# Refining a nanobody against a *Rhizophora* receptor-like protein

The target is receptor-like protein 12 isoform X1 from *Rhizophora mucronata*.

Target sequence: MEVLDLYWNNFQNNILLSLGEITSLRSLNLSSNNFKGSFPVEELKALEHLETLDVSSNDFSDPPKVQDFKSWKNLIILNLEGNVFNNNILPFVSTLTSLKTLNLGWNNLGASVSAIGIVIL

Starting nanobody, numbered sequentially rather than by an antibody scheme: QVQLVESGGGSVQAGGSLRLSCAASGNTSNILIMGWFRQAPGKEREGVAALLVGSGITYYADSVKGRFTVSLDNAKNTVYLQMNSLKPEDTALYYCAALVLVTDPETGDDDVEDYWGQGTQVTVSA

Nothing here is measured: every structure and every effect on binding is a model's prediction.

## Round 1

What happens when the binder's CDR2 takes three larger residues: Ala50 to Lys, Gly54 to Arg and Tyr59 to Trp? The variant scores below the starting design, which remains the template for further changes.

Originally, Ala50 rests against target Ile116, Tyr59 meets target Ile120, and Gly54 grazes target Ser94 and Thr97. Afterward, the binder cannot be placed reliably. Added bulk and charge may suit this largely hydrophobic surface poorly, but no single change can be blamed.

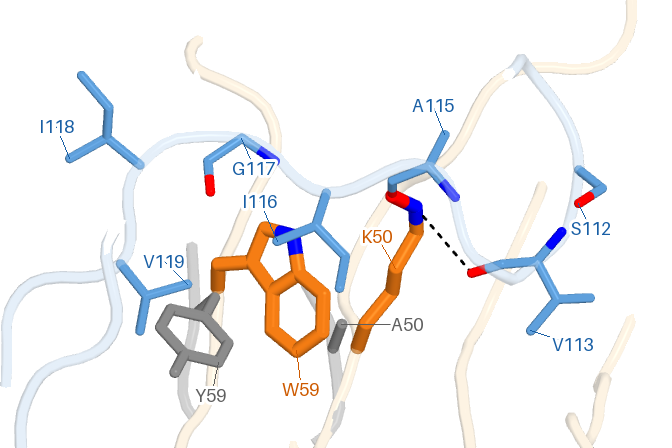
Binder Tyr59 to Trp and Ala50 to Lys near target Ile116 and Val119, with old side chains gray, new ones orange and target residues blue. Only one of the repeated predictions is pictured each time, with dashes for its possible hydrogen bonds; the text goes by what most predictions agree on, which may be fewer bonds.

## Round 2

How does Asp114 to Gly in the binder's CDR3 fare? It scores below the template and is dropped. Aspartate only brushes target Ser112, yet with glycine the binding arrangement becomes uncertain. Glycine's backbone freedom may loosen the loop.

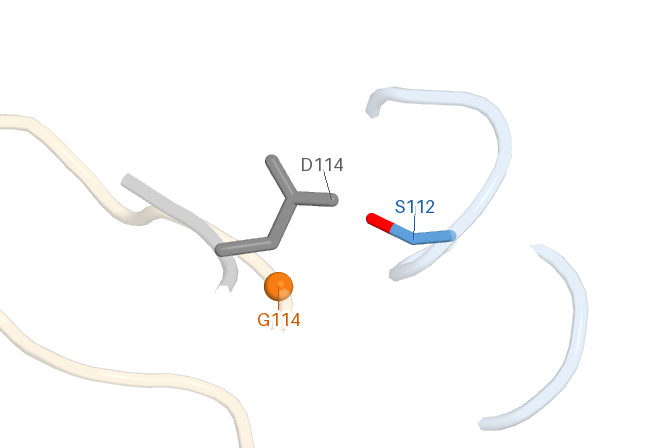
Binder Asp114 to Gly beside target Ser112.

## Round 3

What about Leu101 to Ala, also in CDR3? This design scores above the template and replaces it. Leucine presses against Pro91 in a target helix, whereas alanine hardly reaches it, and binder Phe37 loses target Ser112. These reduced contacts do not explain the gain.

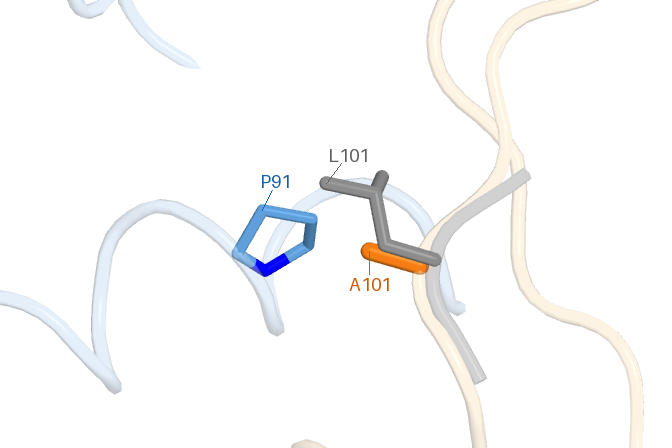
Binder Leu101 to Ala beside target Pro91.

## Round 4

Does a longer acid matter, with binder Asp114 to Glu? The variant scores about level with the template, which stays. Glutamate keeps the charge and turns aspartate's packing against target Ser112 into a hydrogen bond, with no evident benefit to predicted binding.

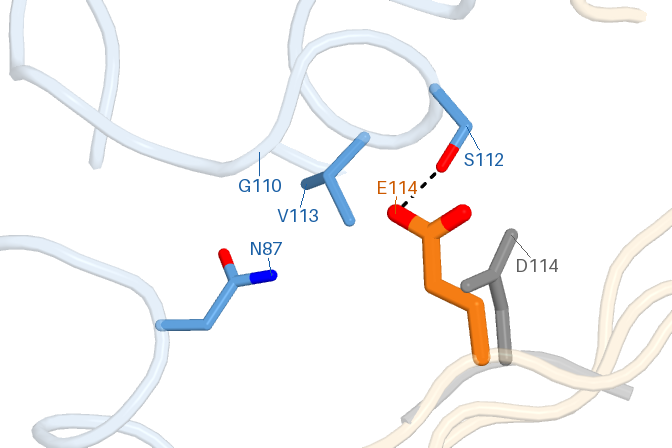
Binder Asp114 to Glu near target Asn87, Ser112 and Val113.

## Round 5

What comes of moving a side-chain branch, with Leu32 to Ile in CDR1? The result scores above the template and is carried forward.

Isoleucine keeps leucine's contacts with target Leu90 and Pro91 and adds Ser94, suggesting that its shape fits this helix better. Elsewhere, binder Ala101 settles against target Pro91, while binder Val112 leaves target Leu90.

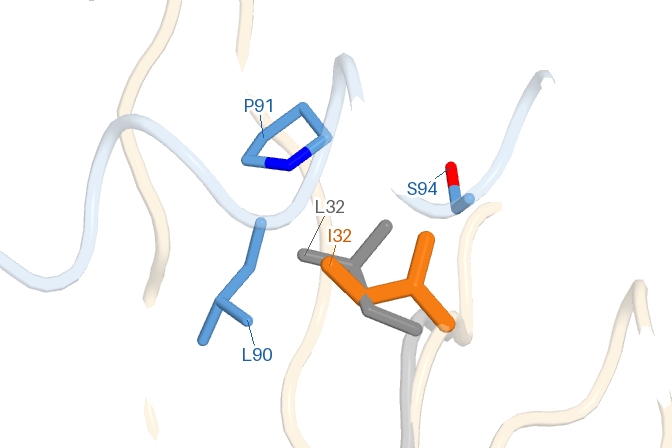
Binder Leu32 to Ile with target Leu90, Pro91 and Ser94.

## Round 6

And if an acid becomes an aromatic, with Asp111 to Tyr in CDR3? The two designs score about the same, so aspartate stays. The binder shifts position, but either side chain only skims target Asn88 and Pro91.

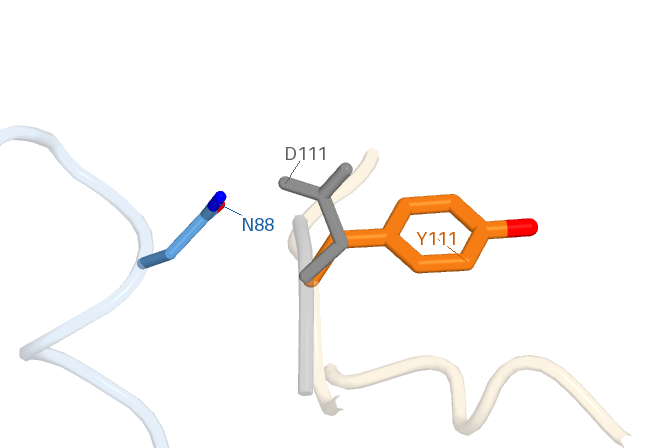
Binder Asp111 to Tyr near target Asn88.

## Round 7

How do Leu99 to Ile and Asp114 to Glu fare together in CDR3? The pair scores above the template, and both are kept.

Binder residue 99 trades target Leu90 and Val113 for Ile116, and binder Val112 regains target Leu90. Binder residue 114 now hydrogen-bonds to target Ser112 as either aspartate or glutamate. Since glutamate alone makes little difference in round 4, Ile99 is the likelier contributor, though it is not tested alone.

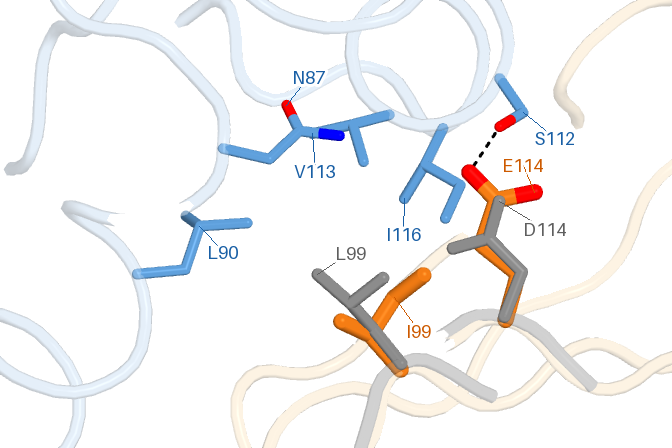
Binder Leu99 to Ile and Asp114 to Glu with target Leu90, Ser112, Val113 and Ile116.

## Round 8

Where does Ile57 to Leu in CDR2 land? It scores roughly even with the template and is set aside. Leucine keeps target Lys100 but exchanges Leu99 and Thr101 for Leu121. Binder Tyr59 also loses target Ile120, and binder Val112 loses target Leu90, so the interface appears to tolerate some rearrangement.

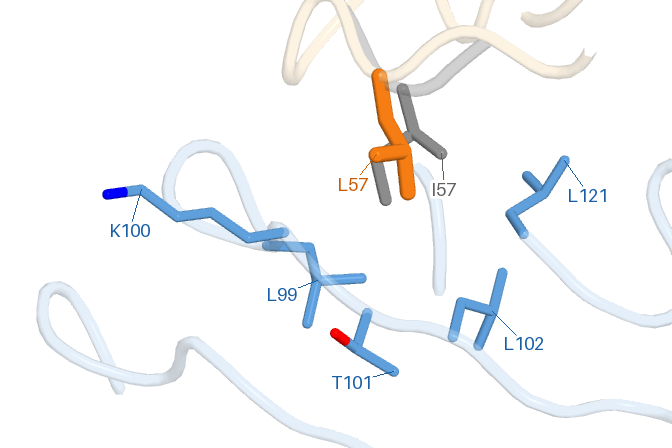
Binder Ile57 to Leu among target Leu99, Lys100, Thr101 and Leu121.

## Round 9

What follows from Ile33 to Asp in CDR1, with Gly108 to Pro and Glu114 to Val in CDR3? This combination scores far below the template and is discarded.

In the template, Ile33 lies against target Leu90, Glu114 hydrogen-bonds to target Ser112, and Gly108 has no lasting partner. The variant yields no dependable complex. A charge beside leucine, a constrained loop or the removal of a hydrogen-bonding group could each contribute.

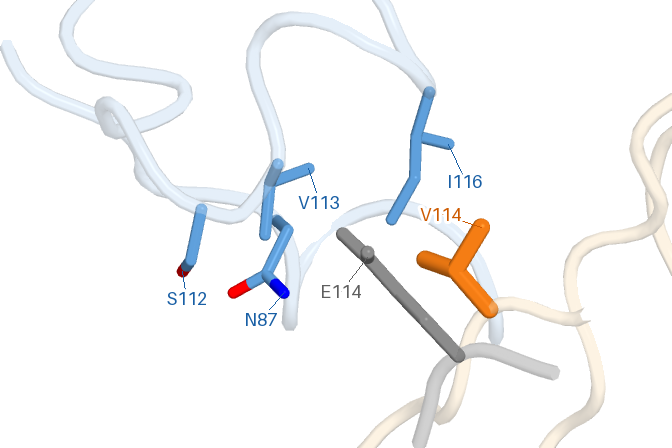
Binder Glu114 to Val near target Asn87, Ser112 and Val113.

## Round 10

What if the binder takes Ile57 to Val, Ala101 to Met and Gly108 to Ser? It scores on a par with the template, and none is retained.

Val57 holds target Leu99 and Lys100 but loses Thr101, and binder Val112 loses target Leu90. Ser108 lightly touches target Lys65, where glycine has no regular contact. Met101 meets target Pro91 as alanine does, so small size may not be essential there.

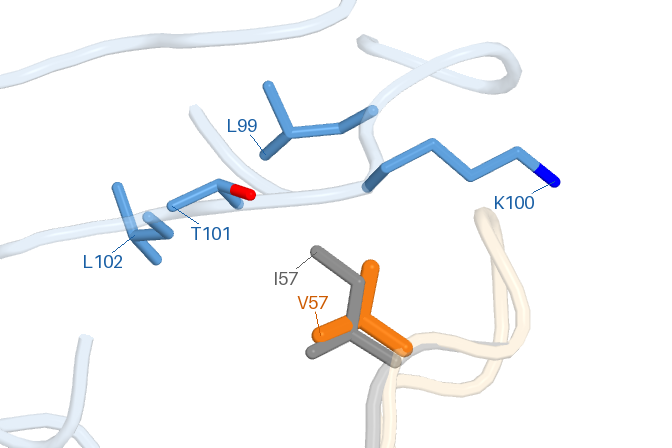
Binder Ile57 to Val with target Leu99, Lys100 and Thr101.

## Round 11

How does the binder respond to Ser29 to Asp in CDR1, plus Leu52 to Phe and Tyr59 to Phe in CDR2? It scores above the template, and all three carry forward.

Leu52 scarcely reaches target Leu102, whereas Phe52 nestles against Leu90, Val93 and Leu102. Residue 59, shedding its hydroxyl, keeps target Ile120 and swaps Ile118 and Val119 for Leu102. Residue 29 makes no stable contact in either form. Binder Phe37, Ser55 and Ile57 lose target Ile116, Leu99 and Thr101, respectively. Two rings converging on a hydrophobic strand residue plausibly outweigh those losses, although the changes cannot be credited separately.

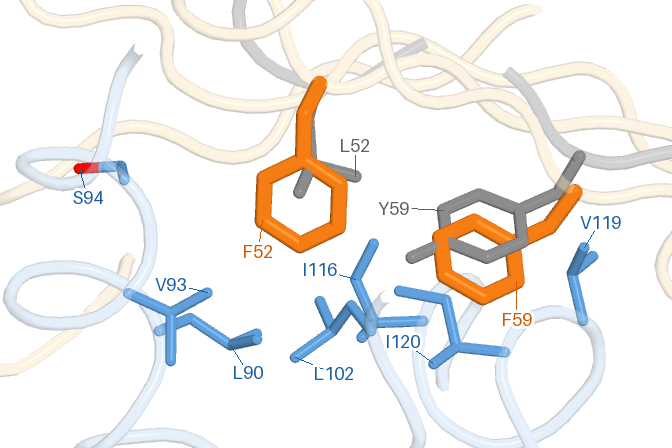
Binder Tyr59 to Phe and Leu52 to Phe with target Leu90, Val93, Leu102 and Ile120.

## Round 12

What is the effect of binder Phe59 to Leu, Ile99 to Val and Val112 to Pro? The design scores far below the template, which stands.

Leu59 retains target Ile120 but exchanges Leu102 for Leu121. Pro112 retains target Asn87 but exchanges Pro91 for Asn88. Binder residue 99 by now lacks a consistent contact, as isoleucine or valine. Either lost nonpolar contact might matter, as might proline's rigidity.

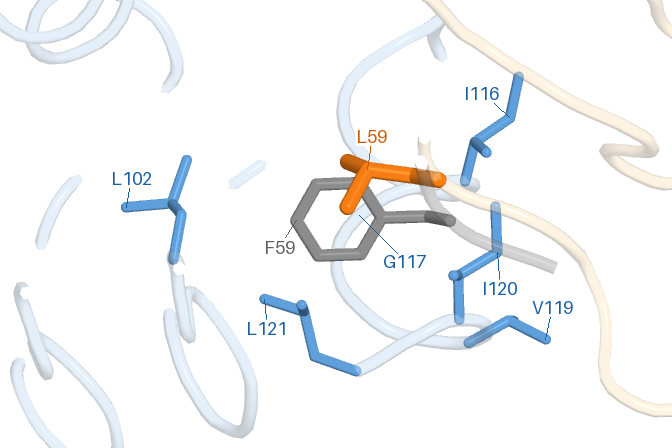
Binder Phe59 to Leu near target Leu102, Ile120 and Leu121.

## Round 13

And three shorter binder side chains, with Ile32 to Val, Ile33 to Ala and Ile57 to Val? Together they score far below the template and are dropped.

Val32 keeps only target Ser94, losing Leu90 and Pro91, and Ala33 no longer holds Leu90. Binder Asp110 also loses target Pro91, although binder Phe52 and Ser55 pick up target Ser94 and Leu99, respectively. Val57 preserves its contacts with target Leu99 and Lys100, which points to the trimmed CDR1 as the probable cause.

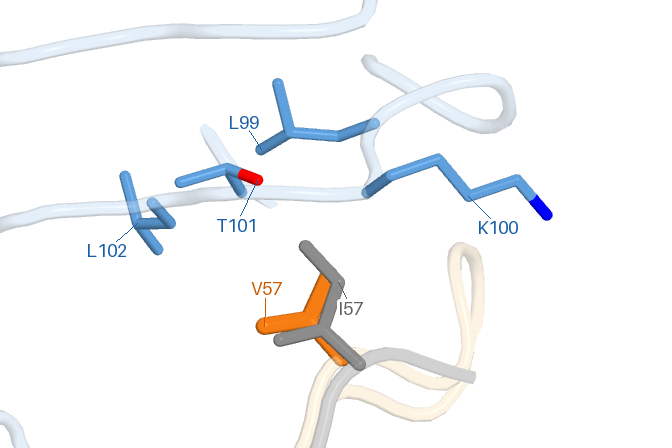
Binder Ile57 to Val beside target Leu99 and Lys100.

## Round 14

Where do binder Phe59 to Ile, Ile99 to His and Gly108 to Arg lead? The variant scores far below the template and is not adopted.

His99 gains a contact with target Val113, and Arg108 forms a backbone hydrogen bond with target Gln67, which glycine only grazes. However, residue 59 moves from target Leu102 and Ile120 to Ile116 and Val119, and binder Phe52 loses target Val93. The new contacts may be unable to offset disrupted aromatic packing.

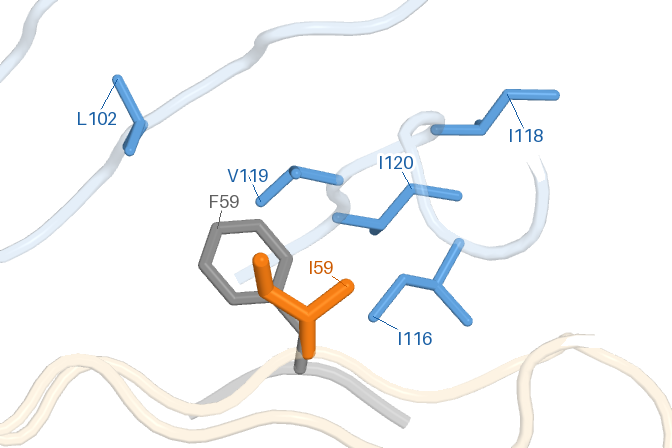
Binder Phe59 to Ile among target Leu102, Ile116, Val119 and Ile120.

## Round 15

What about binder Phe59 to Leu paired with Asp111 to Met? The pair scores far below the template, leaving it unchanged.

Leu59 keeps target Ile120 but gives up Leu102 for Ile116. Met111, like aspartate, merely brushes target Asn88 and Pro91. Because position 111 tolerates tyrosine in round 6, losing the ring at 59 is the likelier cause.

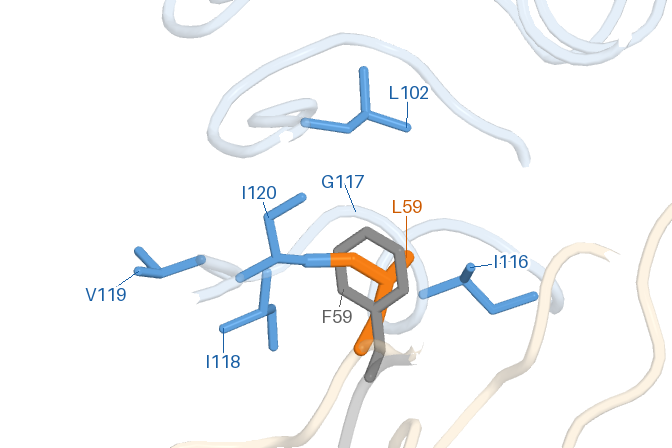
Binder Phe59 to Leu with target Leu102, Ile116 and Ile120.

## What does this target want from a binder?

The best design comes from round 11 and scores far above the start, with a confidently predicted interface. It carries Ser29 to Asp, Leu32 to Ile, Leu52 to Phe, Tyr59 to Phe, Leu99 to Ile, Leu101 to Ala and Asp114 to Glu.

Final sequence: QVQLVESGGGSVQAGGSLRLSCAASGNTDNIIIMGWFRQAPGKEREGVAALFVGSGITFYADSVKGRFTVSLDNAKNTVYLQMNSLKPEDTALYYCAAIVAVTDPETGDDDVEEYWGQGTQVTVSA

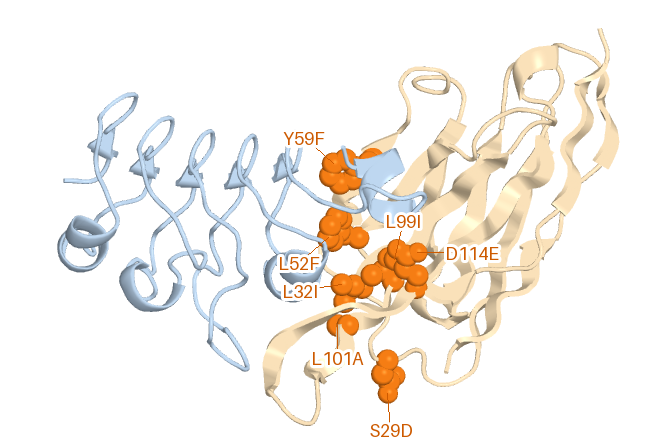
The final complex, with the target pale blue, the binder pale orange and side chains that differ from the start as orange spheres.

The predictions favor hydrophobic coverage of the target's Leu90 to Ser94 helix, Leu102 and Ile120. On the binder, that means isoleucines at 32 and 33 against the helix, and phenylalanines at 52 and 59 sharing target Leu102. Binder Ala101, Asp110 and Val112 gather around target Pro91, with alanine preferred to leucine at 101. Binder Phe37 and Ala50 add contacts along the target's Ala115 to Val119 stretch.

Binder position 57 accepts isoleucine, leucine or valine, and 114 accepts either acid. The predictions disfavor glycine at 114. On the less direct evidence of combined changes, they also argue against shortening 32 and 33, placing charge at 33 or 50, putting proline at 112, or replacing the ring at 59 with leucine or isoleucine.